User: I have a nanobody designed against an SseB protein N-terminal domain-containing protein from Kibdelosporangium.

Target sequence: MVAAFRRATVYAERHDTAIPMRDYPAGQGLWLPVYSSLAEMARSLGRECAFFSLSGADLLDDLVPCLTRAHGRIIAVMLDPDSAHAMAFPPVRGIVPDDIAVSGGGR

Starting nanobody: QVKLEESGGGLVQAGGSLRLSCAASERTLDGKYVAWFRQAPGAEREFVAVIFWSTGDTYYADSVKGRFTISRDNAKVTVYLQMNNLKREDTAVYFCAVAKYLVLVNYPNALAYWGQGTQVTVSS

Here is the predicted structure of the unmutated complex.
Amino acid sequence: MVAAFRRATVYAERHDTAIPMRDYPAGQGLWLPVYSSLAEMARSLGRECAFFSLSGADLLDDLVPCLTRAHGRIIAVMLDPDSAHAMAFPPVRGIVPDDIAVSGGGR
Amino acid sequence: QVKLEESGGGLVQAGGSLRLSCAASERTLDGKYVAWFRQAPGAEREFVAVIFWSTGDTYYADSVKGRFTISRDNAKVTVYLQMNNLKREDTAVYFCAVAKYLVLVNYPNALAYWGQGTQVTVSS
């Protein structure tokens, strides 16, 4: 599951240079919607949009850590929101690098 | 590892123009974004303009649209910032930086490769 995601190309919406993320109502967390294809993104959003793409690995190992440090907030990735196959990738050990993971694991 | 060297800063009267240069040590910056930032005393670094090396696509902060133009010279591996109609609020140290993702221009603390900066001072 995580391994397959890491090998895949994913697409994200952008507004000019900004990346839209949603607040979790119950906490300080954000979630970042990403899409498995441009068709899935178009269907979910119902409109054309500017976008960018990257590997799931680059997203989890590079971009999410950058955004987490910049916002000072935890960020979860949501793949294909509003679909029957929607999947969350929480910022935990084994998904994102240990230095930003919310669970510290074996100390 | 990318080394960046800014040049072209100086003192200019309001309404004047300057052209900044950012020379890179690499043979190419394909796949990279090159951005200009500025920092006034006591302030955080502020995004100014960015160019995608591979396509030449450009994006600007609202405060500089219509006055500043970012461009590149592939052969010299150099990015330029043409600054026209300069105002006192444009006074700052100008830095160039390399970004892997466009959206990171909004998060300067996430960028690893910066030049040393060049001072631009706009007098009344």
């Amino acid at each position: 599951m995580v391994a397959a995601f890491r090998r895949a190309t994913v697409y994200a919406e952008r507004h000019d240079t900004a990346i839209p993320m949603r607040d979790y109502p119950a906490g300080q967390g954000l979630w970042l919607p990403v899409y498995s294809s441009l068709a899935e993104m178009a269907r979910s959003l119902g409109r054309e949009c500017a976008f960018f793409s990257l590997s799931g690995a680059d997203l989890l190992d590079d971009l999410v850590p950058c955004l987490t440090r910049a916002h000072g907030r935890i960020i979860a990735v949501m793949l294909d929101p509003d679909s029957a196959h929607a999947m969350a990738f929480p910022p935990v050990r084994g998904i994102v690098p240990d230095d930003i993971a919310v669970s510290g694991g074996g100390r | 590892q990318v080394k960046l060297e800014e040049s072209g800063g100086g003192l200019v009267q309001a309404g004047g123009s300057l052209r900044l240069s950012c020379a890179a040590s690499e043979r190419t910056l394909d796949g990279k974004y090159v951005a200009w930032f500025r920092q006034a005393p006591g302030a955080e670094r502020e995004f100014v303009a960015v160019i995608f090396w591979s396509t030449g696509d450009t994006y600007y902060a609202d405060s500089v649209k219509g006055r500043f133009t970012i461009s590149r010279d592939n052969a010299k591996v150099t990015v330029y910032l043409q600054m026209n109609n300069l105002k006192r609020e444009d006074t700052a140290v100008y830095f160039c930086a390399v970004a892997k993702y466009l959206v990171l221009v909004n998060y300067p603390n996430a960028l690893a490769y910066w030049g040393q900066g060049t001072q631009v001072t706009v007098s009344s």

How does it sit?

Model: All structures and binding outcomes here are computational predictions, not measurements. Numbering is sequential along each chain, not an antibody scheme.

CDR3 makes most of the contact. Along the target's helices, nanobody K100 pairs with D58 and D62, while Y101, L104, Y107 and A110 cover a largely hydrophobic stretch running from strand residue L54 to H71. Nanobody L102, V103, V105 and N106, with Y59 from CDR2, meet the target loop spanning R14 to I19. Each mutant is compared with the parent, the best design so far.

User: What does Y101F/L104A do?

Model: Y101 lies against target L54, D62 and L63, hydrogen bonding to D62, and L104 touches L63 and C66. The mutant is predicted to bind much worse, with no reliable placement. Losing both a hydrogen bond donor and hydrophobic bulk may be responsible.

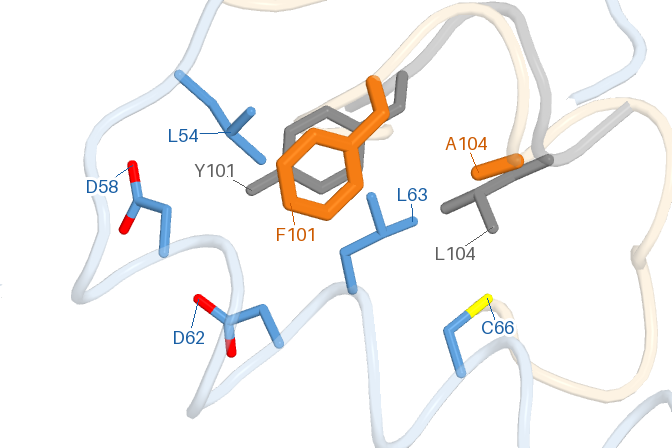
Y101F/L104A near target L54, D62, L63 and C66, with old side chains gray, new ones orange and target residues blue. Throughout, dashed lines are the polar contacts of just the one model drawn; the text counts only contacts that most of the models share.

User: And Y101W/A110E?

Model: Y101 has those same contacts, and A110 rests on target C66. These swaps are predicted to improve binding, so this becomes the parent. W101's larger ring also reaches target D58, and E110 forms a salt bridge with R69. Either could outweigh the lost D62 hydrogen bond.

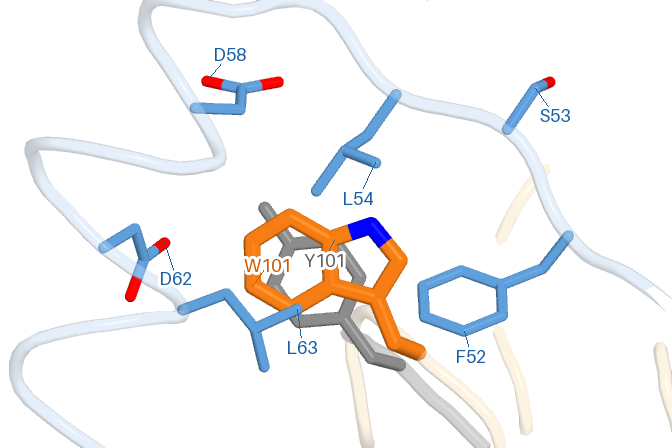
Y101W beside target L54, D58, D62 and L63.

User: What about W101K/N106K/Y107R?

Model: W101 covers target L54, D58, D62 and L63. N106 hydrogen bonds to T17, backbone included, and Y107 touches L67, A70 and H71, hydrogen bonding to the histidine. The mutant is predicted to bind far worse and cannot be placed with confidence. Flexible cations probably substitute poorly for rings on these partly hydrophobic patches.

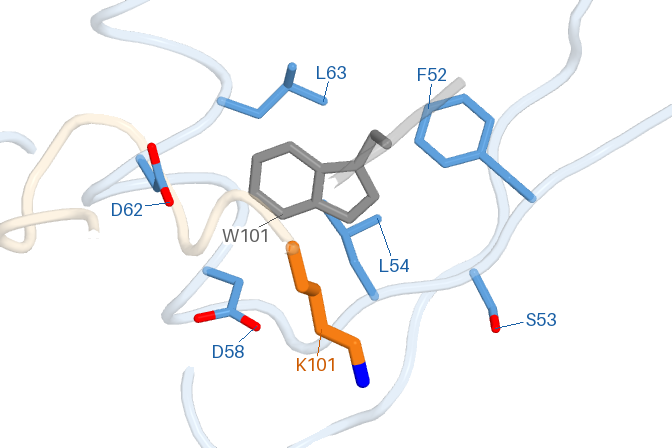
W101K laid onto the parent's pose, near target L54, D58, D62 and L63.

User: How does W101Y/E110S fare?

Model: W101 spans target L54 to L63, and E110 pairs with R69. The change is predicted to impair binding severely. Y101 reaches the same residues as tryptophan, but S110 touches only target C66. That points toward the lost salt bridge, though the smaller ring may contribute.

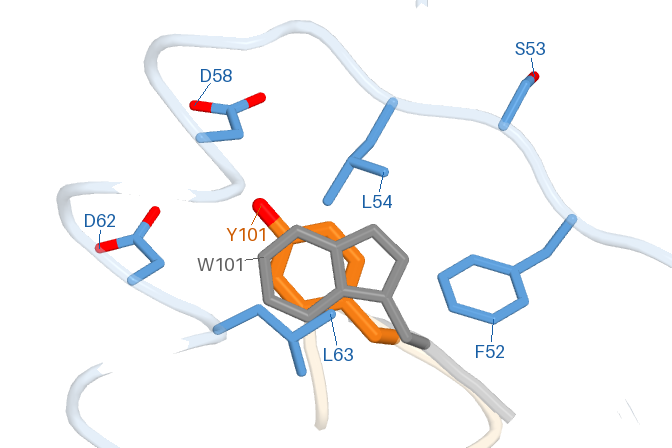
W101Y beside target L54, D58, D62 and L63.

User: And L102I/N106D/Y107D?

Model: L102 touches target R14 and T17, N106 bonds to T17, and Y107 covers L67, A70 and H71. This is predicted to bind much worse, and its position is uncertain. Aspartate lacks asparagine's side-chain donor and tyrosine's ring, and burying its charge is probably costly.

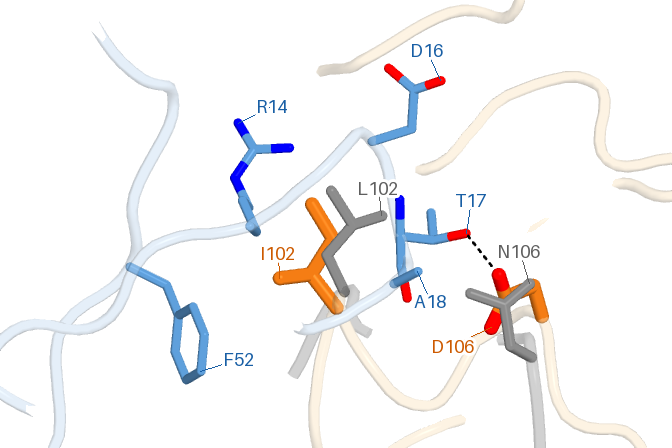
L102I/N106D near target R14, D16, T17 and A18.

User: What happens with W101N/V105G/Y107S?

Model: The rings at 101 and 107 lie on the target's helices, and V105 touches target T17. The swaps are predicted to impair binding sharply, leaving no dependable model of the complex. All remove nonpolar surface, and glycine may loosen CDR3.

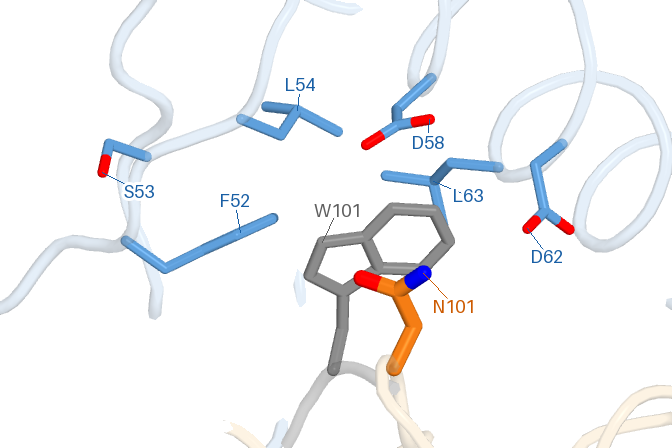
W101N laid onto the parent's pose, near target L54, D58, D62 and L63.

User: And V103L/L104H?

Model: V103 sits against target I19 and F52, while L104 only grazes L63 and C66 in this parent. The mutant is predicted to bind far worse, without a settled orientation. Leucine may fit valine's space badly, or histidine may be too polar for its neighbors.

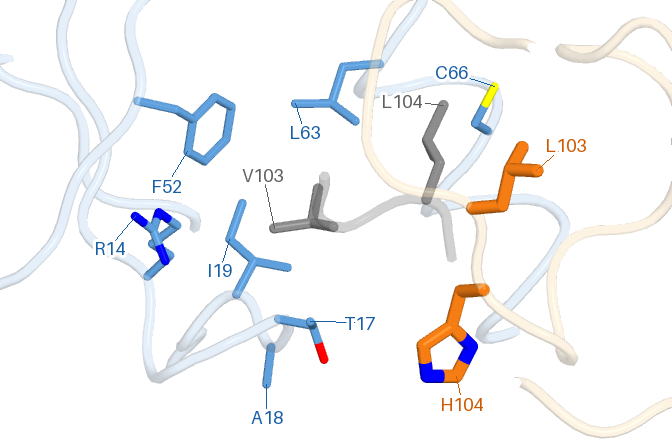
V103L/L104H laid onto the parent's pose, near target I19, F52, L63 and C66.

User: What about L102I/L104V?

Model: L102 meets target R14 and T17, and L104 brushes L63 and C66. Together the swaps are predicted to impair binding greatly, and no trustworthy placement emerges. Both stay hydrophobic but branch next to the backbone, which may distort CDR3.

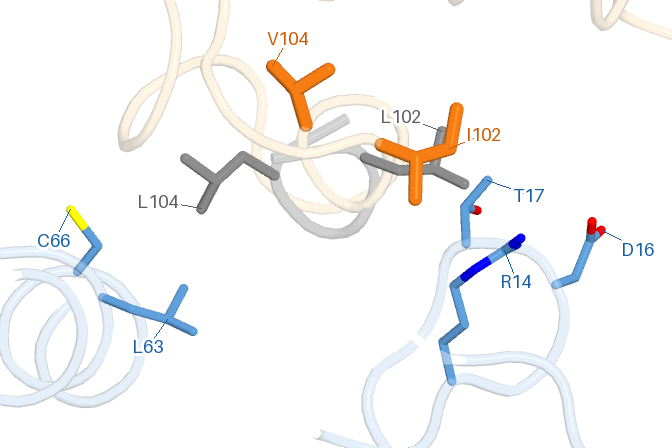
L102I/L104V near target R14, T17, L63 and C66.

User: How about L104Y/Y107F?

Model: L104 lightly contacts target L63 and C66, and Y107 hydrogen bonds to H71. This mutant is predicted to bind much worse. Y104 gains hydrogen bonds to target D62, but F107 loses H71 and nanobody V103 leaves target F52. The bulkier residue at 104 may shift the loop, so new hydrogen bonds need not mean a better fit.

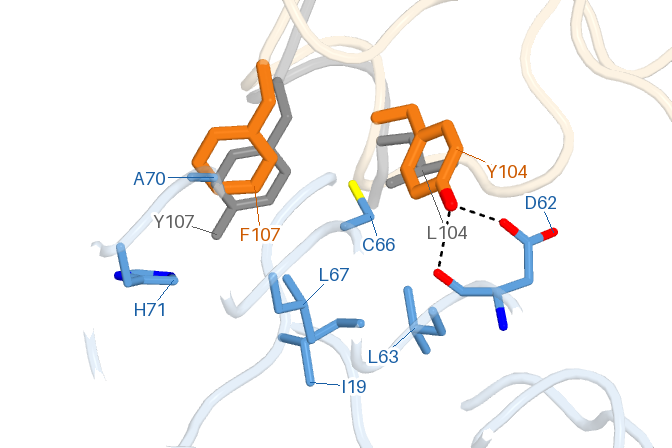
Y107F/L104Y near target D62, C66, L67, A70 and H71.

User: And K100R/N106H/Y107F?

Model: K100 pairs with target D58 and D62, N106 bonds to T17, and Y107 to H71. The combination is predicted to bind better and becomes the parent. R100 keeps the salt bridges, H106 lies against target T17 and still hydrogen bonds to it, and F107 rests on A70 and H71. Nanobody V103 trades target F52 for L67, and L104 settles onto C66. Closer packing may explain the gain. No swap can take sole credit, but the hydroxyl at 107 appears dispensable here.

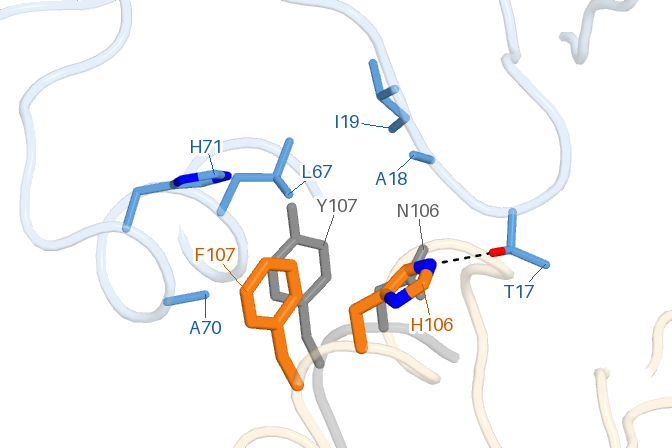
Y107F/N106H near target T17, A18, A70 and H71.

User: What does Y59I/F107L do?

Model: Nanobody Y59 touches target R14 and T17, hydrogen bonding to R14, and F107 covers A70 and H71. The pair is predicted to impair binding heavily, with no clear docking position. Removing rings from both the loop contact and the helix contact probably costs too much.

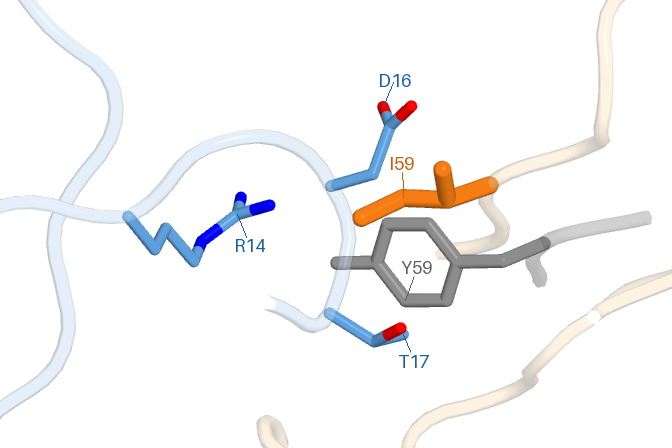
Y59I near target R14, D16 and T17.

User: And Y59P/R100K/E110Q?

Model: Nanobody Y59 bonds to target R14, R100 pairs with D58 and D62, and E110 with R69. The result is predicted to bind far worse. K100 keeps its salt bridges, but P59 touches only target T17, and neutral Q110 just skims C66, R69 and A70. The lost links to target arginines are the likely cause.

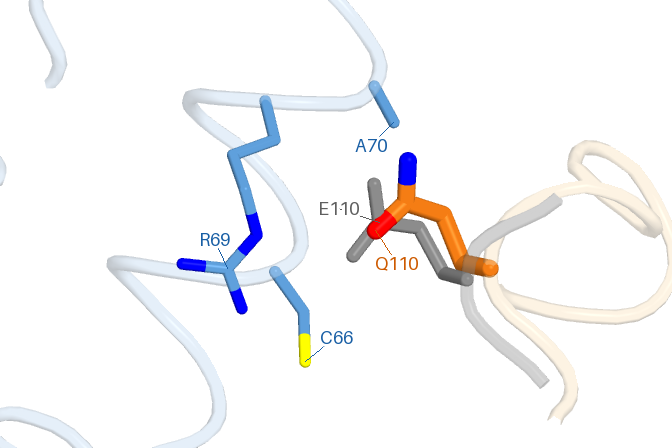
E110Q near target C66, R69 and A70.

User: What about V103I/F107W?

Model: V103 now nestles among target A18, I19 and L67, and F107 lies on A70 and H71. This is predicted to bind much worse and has no convincing placement. Both side chains grow, perhaps beyond the room available.

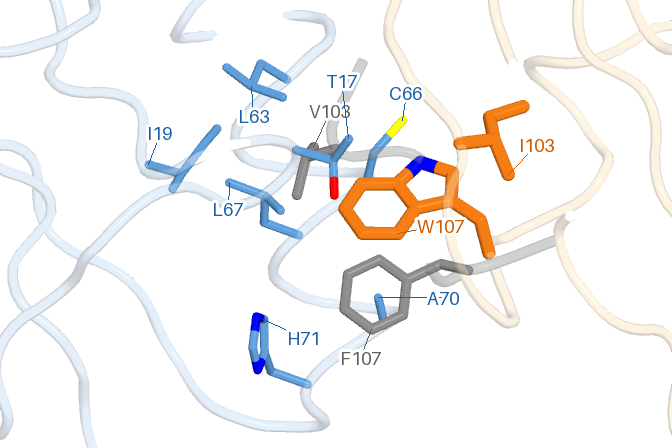
V103I/F107W laid onto the parent's pose, near target I19, L67, A70 and H71.

User: How does L104I/H106P fare?

Model: L104 touches target C66, and H106 hydrogen bonds to T17. The swaps are predicted to impair binding severely, leaving the arrangement unresolved. Proline cannot donate that bond, and either swap could bend the loop.

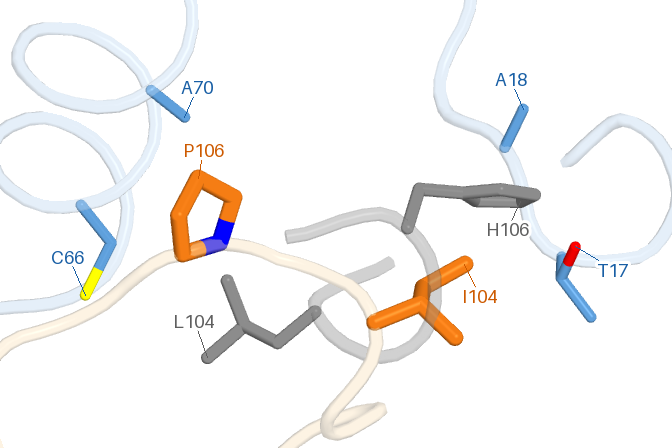
L104I/H106P laid onto the parent's pose, near target T17, A18 and C66.

User: And L111I/A112P?

Model: Neither CDR3 residue touches the target consistently. The mutant is predicted to bind better, making it the parent. The new residues also make no lasting contact, so contacts do not explain the gain. They might stiffen CDR3 in a useful shape.

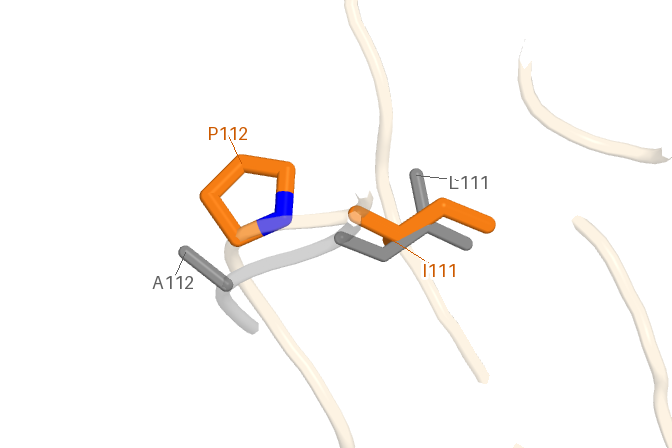
L111I/A112P, with no target residue close enough to be drawn.

User: What happens with Y59I/R100I/L102V?

Model: Nanobody Y59 bonds to target R14, R100 pairs with D58 and D62, and L102 touches T17. The change is predicted to impair binding greatly. I59 meets target D16 and T17 but loses R14, I100 only grazes D62, and V102 stays on T17. Nanobody V103 gains a backbone hydrogen bond to T17, apparently too little to replace the lost polar links.

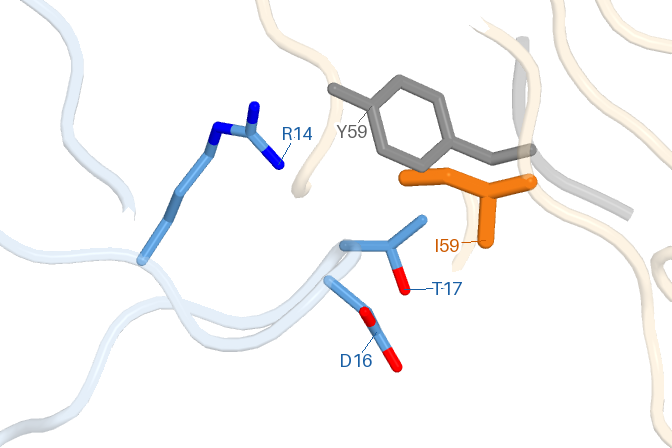
Y59I near target R14, D16 and T17.

User: And W101Y/F107Y/E110Q?

Model: In this parent W101 covers its usual patch and hydrogen bonds to target D62, F107 touches A70 and H71, and E110 pairs with R69. The mutant is predicted to bind far worse. Y101 keeps the D62 bond but loses D58, Y107 regains L67 and the H71 bond, and Q110 hydrogen bonds to R69. A neutral bond may not replace the salt bridge, though the tyrosines could share the blame.

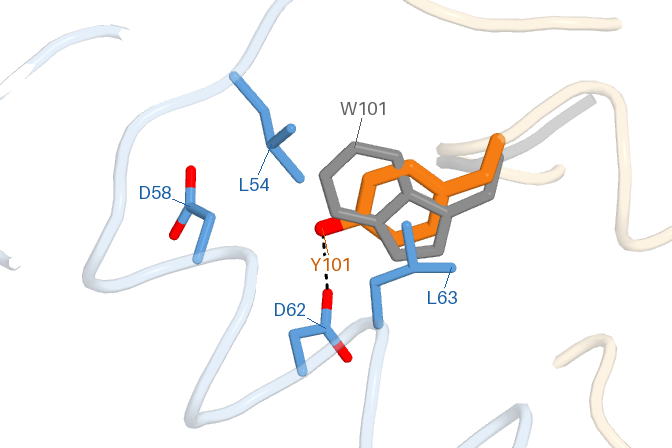
W101Y beside target L54, D58, D62 and L63.

User: How about V103L/H106K?

Model: V103 contacts target A18, I19 and L67, while H106 bonds to T17 and touches A18. These swaps are predicted to impair binding sharply. L103 adds a backbone bond to target T17 but loses A18, and K106 hardly reaches T17. Nanobody Y59 leaves T17, and W101 moves from target D58 toward C66, suggesting a wider shift in fit.

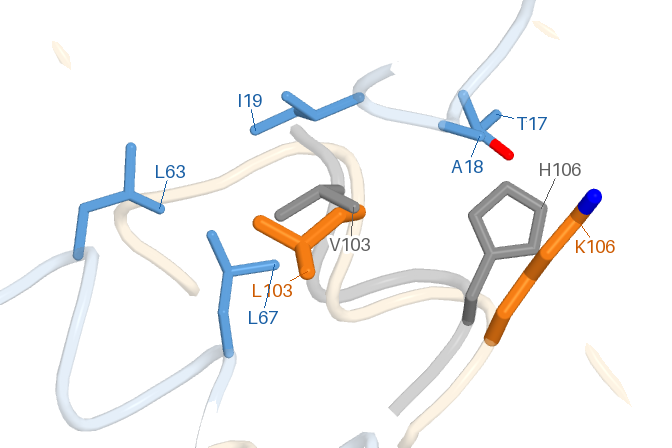
V103L/H106K near target T17, A18, I19 and L67.

User: And V103S/F107L?

Model: V103 sits between the target's loop and L67, and F107 covers A70 and H71. This is predicted to bind much worse. S103 retains only target I19, and L107 only A70, so the smaller side chains probably leave the surface underfilled.

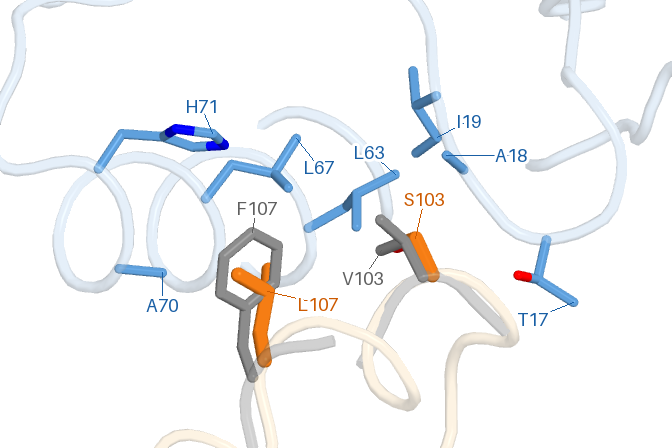
V103S/F107L near target A18, I19, L67, A70 and H71.

User: Which design is best overall?

Model: The one carrying K100R/Y101W/N106H/Y107F/A110E/L111I/A112P. It is predicted to bind far better than the starting nanobody, with a confidently modelled interface.

Its sequence: QVKLEESGGGLVQAGGSLRLSCAASERTLDGKYVAWFRQAPGAEREFVAVIFWSTGDTYYADSVKGRFTISRDNAKVTVYLQMNNLKREDTAVYFCAVARWLVLVHFPNEIPYWGQGTQVTVSS

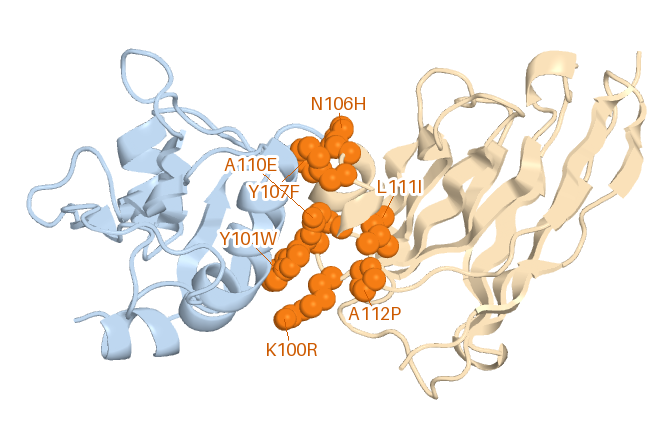
The whole final complex, with the target pale blue, the nanobody pale orange and side chains that differ from the start as orange spheres.

User: What does this target want from a binder?

Model: The predictions favor a closely fitted hydrophobic center with complementary charges around it. On the helices, that means a cation at nanobody position 100 for target D58 and D62, tryptophan at 101 over L54 and L63, leucine at 104 on C66, phenylalanine at 107 against A70 and H71, and glutamate at 110 for R69.

At the target's loop, they favor nanobody Y59 bonding to R14, H106 bonding to T17, L102 and V105 against T17, and a compact valine at 103 among A18, I19 and L67. Nanobody I111 and P112 are favored together, perhaps for loop shape.

They argue against neutralizing the salt bridges, replacing the rings at 59, 101 or 107 with nonaromatic side chains, or reshaping 102 to 104, even conservatively. Because every mutant combines swaps, these preferences are inferred from patterns across them.